# A minibinder on the sheet of a PqqD family protein

The surface covered by the binder was a β-sheet, its exposed edge, and an adjoining groove lined by helices. Hydrophobic patches lay among charged side chains, with lysine and arginine prominent along the edge. This surface belonged to the target, a PqqD family protein from a Deltaproteobacteria bacterium.

Target sequence: MSKLSFFEKIKDLYYIRRTMPEVITRRERIEGEEWFVVFDEPQQKLYKFKGNAGLIWQRLDGKSSVEMIVEDLCLHGLGDRETLIKDVSRFIARAGKKGLIKAAVKKFRKEDVPDYEDLVRRPTLP

Starting binder, 63 residues: MSKEERKKLLKKALKYYKKYRKSGLYDSLEKFLILIIKALVAYDSDPYEILKDNGITVEEFDF

Co-folded model of the target and the binder:
């Protein structure tokens, strides 16, 4: 009897970052590197993303399944497949537990996925 | 940047966050986040006690 790994359960799912007004993402280039900060305003928590975390977060846009994200990171030379499976799966488990992402069973349309910077820079007044 | 410059950035960021809490204006929230990124990622030293003292915790995702 084998156990189904967490990756096997989620690999065909599409995840999307939660967005404004509750969860706000800001990306900045500082000293030649890109940095992401995610602010969960209701919980008063800032998340500082380092290493591959920002690249994973950027791909949680409802357009790629978890398996597609792993393959894309592999193609970019960011690690071997088995390591990236672990890292992406851990990211999703942790981000899901923190309430930062939600799952969908099918990909989102382009017009339904907000741009990070447009939402942060130019929100309408509430 | 120096410790003092970072502390000034964090205090300025918190000023914009408090303004956002009163007004709801997203321009203030954006300024808060810009200054936070500069303060949190420009240096790799010192805990950010000022944020914690104001009820904002920081958690790192390093993957």
């Amino acid at each position: 009897m084998s156990k189904l790994s967490f990756f096997e359960k989620i690999k065909d799912l599409y995840y999307i970052r939660r967005t404004m007004p509750e969860v706000i993402t800001r990306r900045e280039r500082i000293e030649g590197e890109e940095w992401f900060v995610v602010f969960d305003e209701p919980q008063q928590k800032l998340y500082k993303f380092k290493g591959n975390a920002g690249l994973i977060w950027q791909r949680l846009d409802g357009k790629s399944s978890v398996e597609m994200i792993v393959e894309d990171l592999c193609l970019h030379g960011l690690g071997d497949r088995e390591t990236l499976i672990k890292d992406v799966s851990r990211f999703i488990a942790r981000a899901g537990k923190k309430g930062l992402i939600k799952a969908a069973v099918k990909k989102f349309r382009k017009e339904d996925v907000p741009d990070y910077e447009d939402l942060v820079r130019r929100p309408t007044l509430p | 940047m120096s410790k003092e410059e970072r502390k000034k950035l964090l205090k300025k960021a918190l000023k914009y966050y408090k303004k956002y809490r009163k007004s709801g204006l997203y321009d203030s929230l954006e300024k808060f986040l810009i200054l936070i990124i500069k303060a949190l990622v420009a240096y790799d030293s010192d805990p950010y006690e000022i944020l914690k003292d104001n009820g904002i915790t920081v958690e790192e995702f390093d993957f």

The binder's second helix lay across the sheet, resting L33 and I37 on a patch that included target I24, R26, V37 and F39. Its C-terminal strand paired with the target's edge strand, Q44 to K50, and placed binder F61 and F63 against target F91. All structures and effects described here were predicted computationally, and none was checked by experiment.

## Round 1: E30→D

Binder E30, in the second helix, formed a salt bridge with target R26. Next to the starting design, the E30→D variant was predicted to bind better.

D30 kept the salt bridge and also packed against target V120. Aspartate carries the same charge on a shorter, less flexible side chain, which may have allowed a closer fit. This variant became the running best.

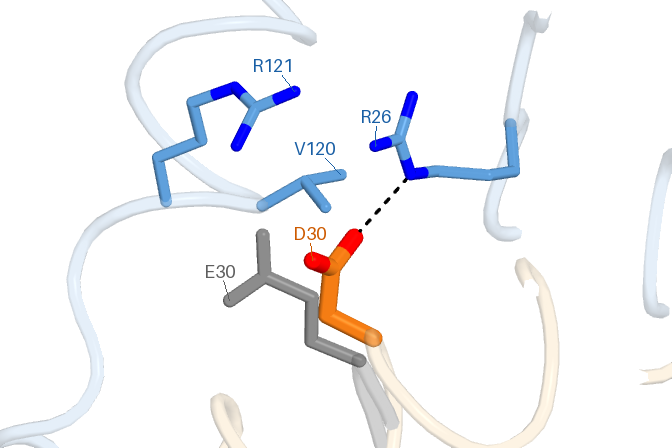
E30→D beside target R26, V120 and R121, with the old side chain in gray, the new one in orange and target residues in blue. Dashes in these pictures mark polar contacts in a single prediction; the description keeps to bonds found in a majority of the models.

## Round 2: R21→Y + I34→M

Binder R21, in the first helix, made a salt bridge with target E41, while I34, in the second, rested on target R26. The net effect of the pair was to reduce predicted binding.

Y21 found no lasting partner, M34 only grazed target R26 and E28, and binder Y17 lost its hydrogen bond to target E41. Either the missing charge pair or the looser packing could have been responsible. Neither mutation was kept.

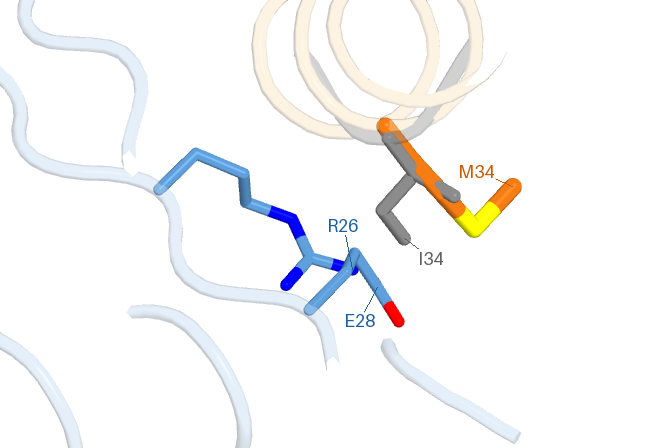
I34→M with target R26 and E28.

## Round 3: L51→R

Binder L51, in the third helix, made only glancing contact with target L46. The computed effect of arginine on binding was strongly unfavorable.

R51 had no steady contact with the target, and a new salt bridge from binder D30 to target R122 did not compensate. The leucine probably served the binder's own hydrophobic core, where a charge would be costly, and it was retained.

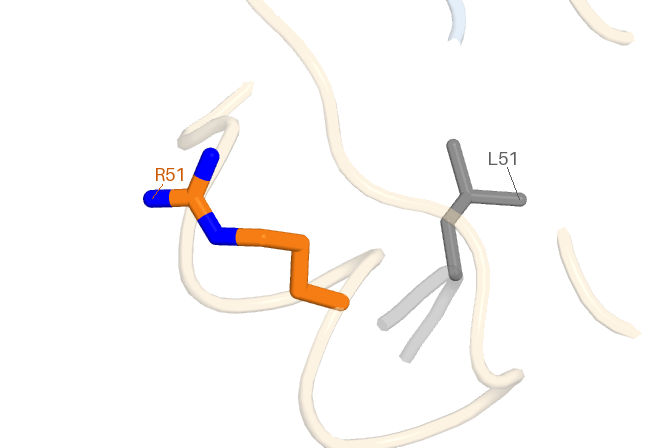
L51→R, with the old binder laid onto the new pose and no target residue close enough to draw.

## Round 4: F63→H

The binder's terminal F63 packed against target A53, D87, R90 and F91, and its backbone hydrogen-bonded to those of target K50 and N52. The change to histidine seemed to hurt modelled binding.

H63 merely brushed target R90. Its backbone bonds were gone, as was the one between binder F61 and target K50. The smaller, more polar ring apparently failed to hold the end of the strand in the groove, so F63 stayed.

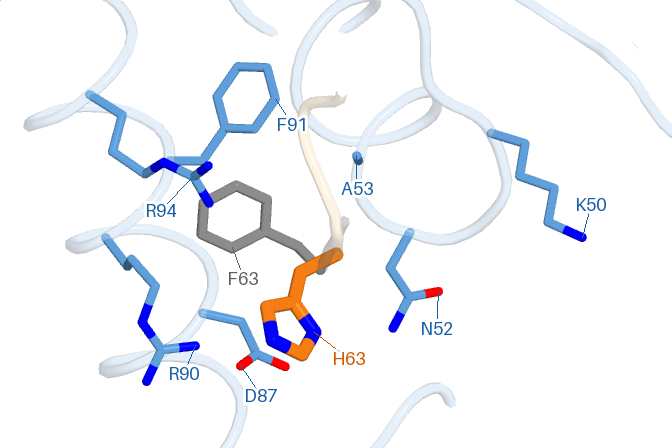
F63→H among target K50, N52, A53, D87, R90 and F91.

## Round 5: F32→I + I34→Y

In the binder's second helix, F32 lay against target F39 and I34 against target R26. If tested, the double mutant would be expected to come out behind the running best.

Y34 reached both target R26 and E28, but I32 made no steady contact, and binder I36 lost its packing against target V37 and L46. Losing the aromatic pairing with F39 was a plausible cause, although the bulky tyrosine might also have displaced the helix. Both mutations were dropped.

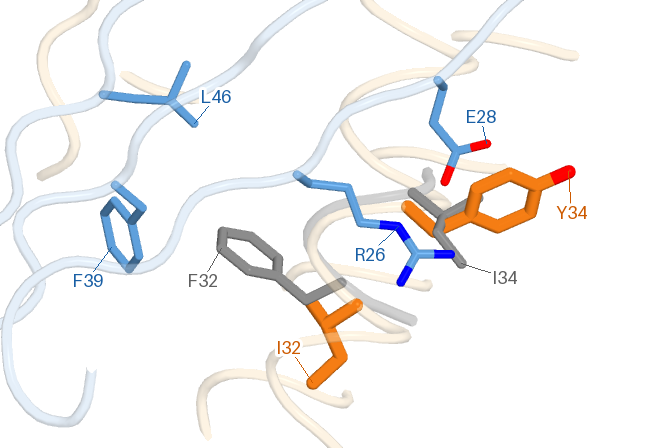
F32→I + I34→Y with target R26, E28, F39 and L46.

## Round 6: G24→A + Y48→E

Binder G24 sat in a loop with no steady target contact, and Y48, in the third helix, lightly touched target K48. Compared with the running best, this variant was predicted to bind less well.

Neither new residue engaged the target, even though glutamate could in principle pair with K48. The contacts explained little, and the cost may have lain in the binder's own loop geometry or helix packing. The running best was unchanged.

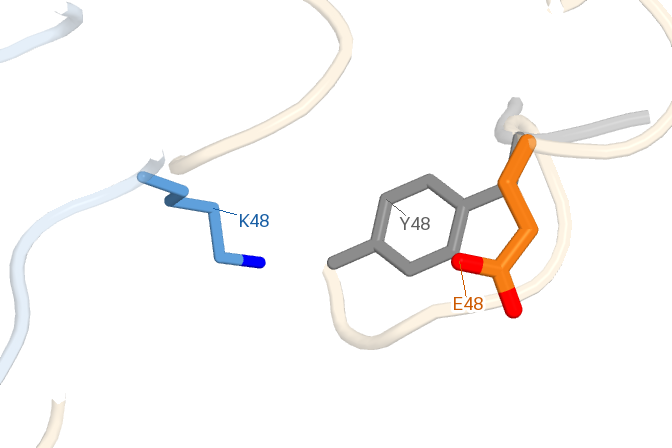
Y48→E near target K48.

## Round 7: F61→L

On the binder's strand, F61 nestled among target Y47, F49, F91, R94 and A95, with backbone hydrogen bonds to target K48 and K50. What leucine did, in essence, was weaken predicted binding.

L61 kept most of these neighbors but lost A95 and the backbone bond to K50. The salt bridge from binder E59 to target R94 also disappeared. Leucine, though hydrophobic, probably filled this aromatic pocket less completely than a flat ring, and it was not adopted.

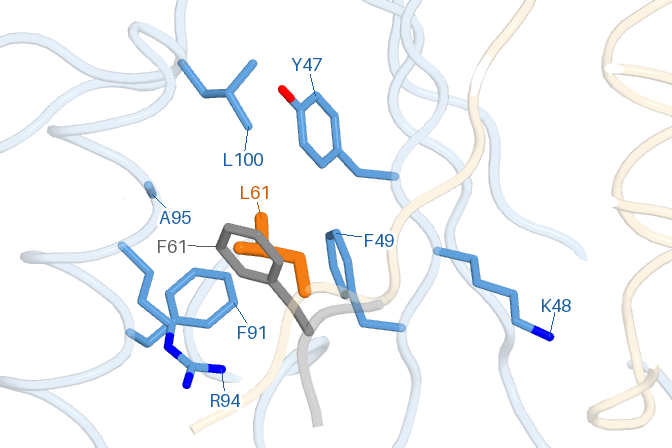
F61→L among target Y47, F49, F91, R94 and A95.

## Round 8: Y26→M + F61→L

The same replacement of F61 in the aromatic pocket came with a mutation of binder Y26, which rested on target M20 from the second helix. The predicted effect on binding was unfavorable.

M26 still touched target M20, while L61 again lacked the contact with target A95 and the backbone bond to K50. Since F61→L had been detrimental alone, it could account for the result, leaving the effect of methionine uncertain. Both were discarded.

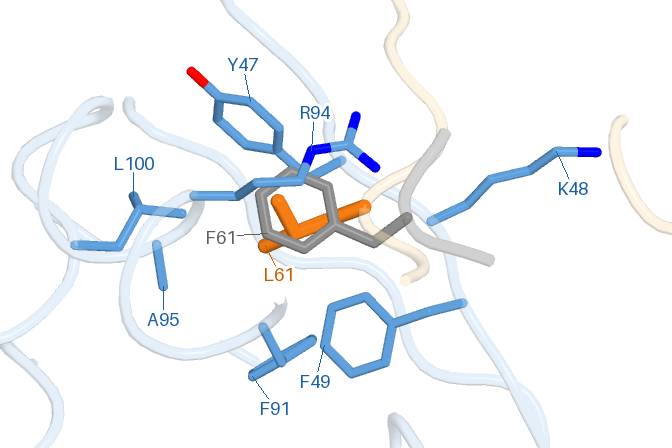
F61→L in the double mutant, with target Y47, F49, F91, R94 and A95.

## Round 9: V41→A + T57→E

Binder V41, in the loop after the second helix, packed against target I30 and W35. On the strand, T57 made backbone hydrogen bonds to target Q44 and L46. Together, the changes appeared to help predicted binding.

Both new residues kept these contacts, and the loop gained others: the backbone of binder A42 hydrogen-bonded to target K48, while binder Y43 bonded to target E33 and leaned on W35. Alanine may have let the loop settle closer, and glutamate may have suited the nearby target K45, but their contributions could not be separated. Both joined D30 in the running best.

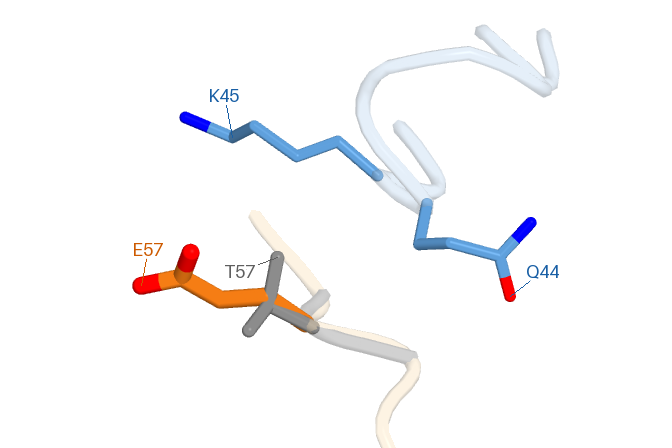
T57→E beside target Q44 and K45.

## Round 10: I37→A

From the second helix, binder I37 covered target R26, R27, E28 and V37. In a test, the alanine variant would be expected to fall far behind the running best.

A37 reached only target E28 and V37, and binder Y43 no longer packed against target W35. A lone methyl group probably left a gap where the helix met the sheet. I37 was kept.

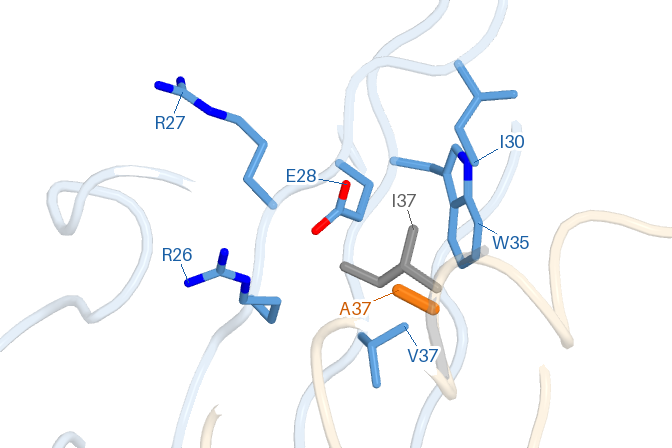
I37→A over target R26, R27, E28 and V37.

## Round 11: F32→Y

Binder F32, which lay against target F39, acquired a hydroxyl group. Set beside the running best, the variant was predicted to bind about equally well.

Y32 preserved the contact with F39 that isoleucine had lost in round 5. This suggested that either aromatic ring could serve, with the hydroxyl adding little. The running best retained F32.

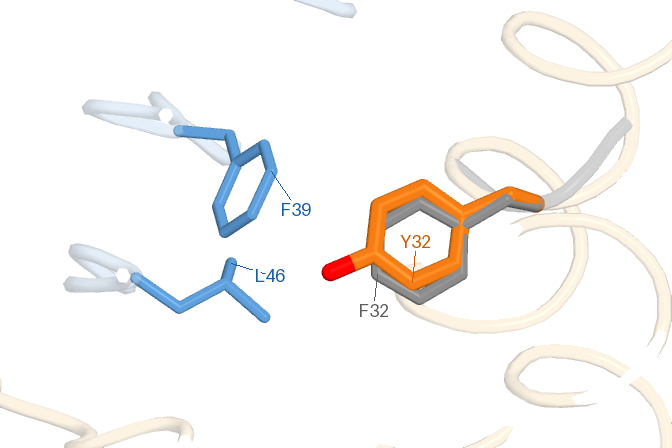
F32→Y with target F39 and L46.

## Round 12: D62→T + F63→H

At the end of the binder's strand, D62 rested on target K50 and F63 occupied the groove beside target F91. The overall result of replacing both was lower predicted binding.

T62 only skimmed target K50 and R94. H63 packed against target D87 and hydrogen-bonded to it, but lost the other groove contacts and the backbone pairing. As in round 4, histidine was probably a poor anchor, though removing a negative charge near K50 may have added to the cost. Neither mutation was carried forward.

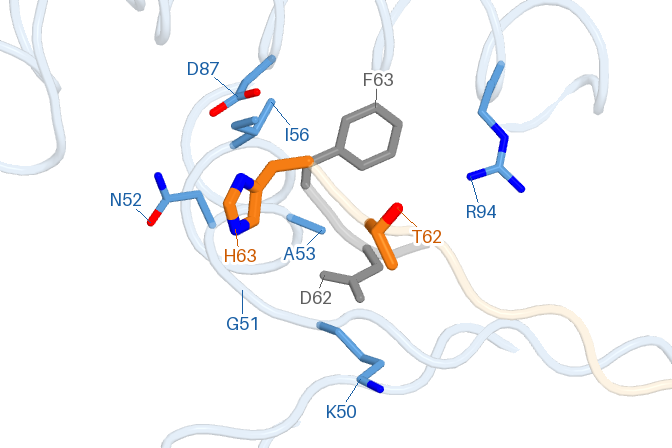
D62→T + F63→H with target K50, N52, A53, D87 and R94.

## Round 13: F63→Y

Tyrosine replaced binder F63, whose ring touched target A53, D87, R90 and F91. Its computed effect on binding was essentially null.

Y63 lost the contact with A53 but kept the rest, along with the backbone bonds to target K50 and N52. A six-membered ring apparently held the terminus in a way that histidine had not. With nothing gained, F63 remained.

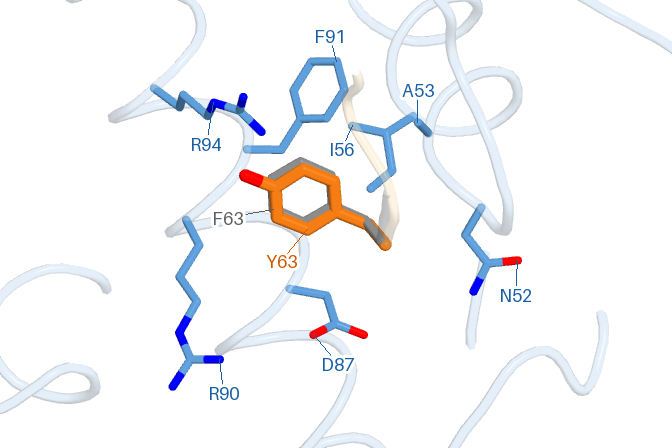
F63→Y among target N52, A53, D87, R90 and F91.

## Round 14: R21→N + E57→R

In the running best, binder R21 now only brushed target E41 and Q44, while E57 paired through its backbone with target Q44 and L46. The two changes seemed to hurt modelled binding severely.

R57 kept the backbone bonds, and N21 grazed target E41. Elsewhere, binder Y17, Y43 and E59 lost polar links to target E41, E33 and R94, respectively. A positive charge near target K45 may have been repelled by this lysine-rich edge, but a contribution from N21 could not be excluded. Both mutations were rejected.

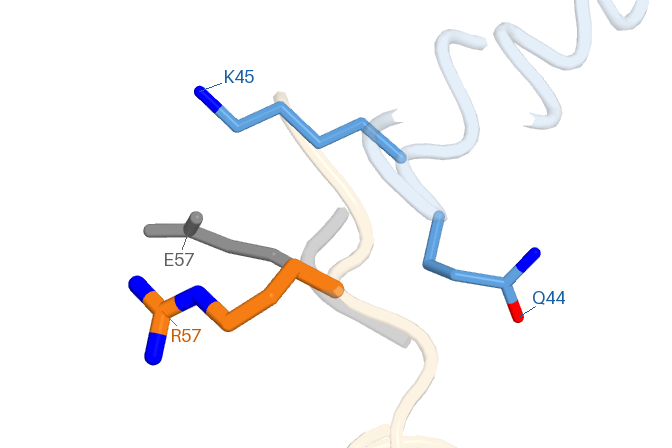
E57→R beside target Q44 and K45.

## Round 15: I56→T

Binder I56, in the loop before the strand, had only light contact with target F39, Q44 and L46. Put to the test, the threonine variant would be expected to trail the running best by a wide margin.

T56 hydrogen-bonded to target Q44 and packed against L46, so the contacts did not explain the decline. Isoleucine may have sealed a hydrophobic junction between the binder's core and the interface, where a hydroxyl would be costly to bury. It stayed in place.

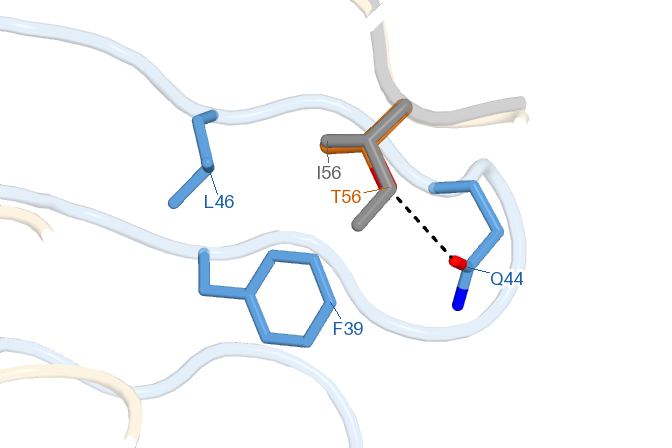
Binder I56→T with target F39, Q44 and L46.

## Round 16: A41→L

In the binder's loop, A41 sat against target I30 and W35. Relative to the running best, the leucine variant was predicted to bind worse.

L41 touched target W35 and K48 but no longer I30, and binder Y43 lost its hydrogen bond to target E33. The larger side chain probably pushed the loop out of position, in keeping with a preference for something small here. Alanine was retained.

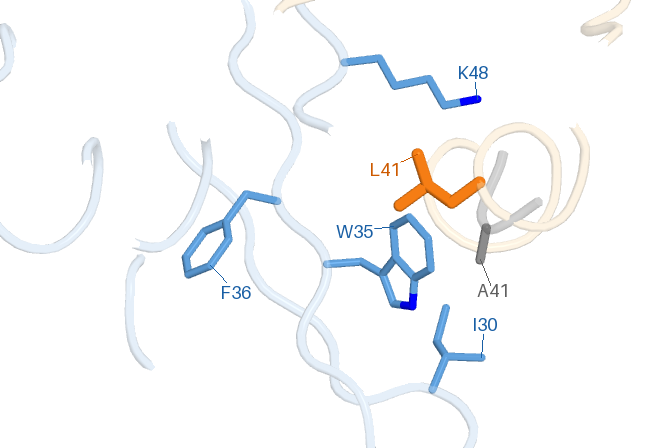
A41→L with target I30, W35, F36 and K48.

## The resulting design

The best design overall emerged from round 9 and carried E30→D + V41→A + T57→E. It was predicted to bind far better than the starting design, and its interface was modelled with confidence.

Final sequence: MSKEERKKLLKKALKYYKKYRKSGLYDSLDKFLILIIKALAAYDSDPYEILKDNGIEVEEFDF

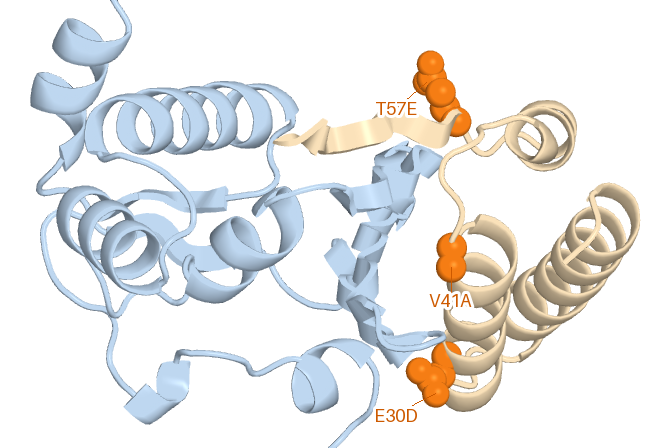
The whole final complex, with the target in pale blue, the binder in pale orange and the side chains changed by E30→D + V41→A + T57→E as orange spheres.

## What this target wants from a binder

The predictions favored an acidic strand paired with the target's basic sheet edge and anchored by large aromatic residues: phenylalanine at binder position 61, and phenylalanine or tyrosine at 63. Across the face of the sheet, they favored the hydrophobic bulk of isoleucine at 37 and a short acid at 30 beside target R26, with either phenylalanine or tyrosine at 32 against target F39. Alanine at 41 and glutamate at 57 were favored as a pair.

The predictions argued most strongly against trimming binder I37, or putting charged or polar residues in place of L51 and I56, little as those two touched the target. They also disfavored histidine at 63, leucine at 41 or 61, and arginine at 57 combined with asparagine at 21. Extra hydrogen bonds and salt bridges did not restore predicted binding when a well-placed hydrophobic side chain had been lost.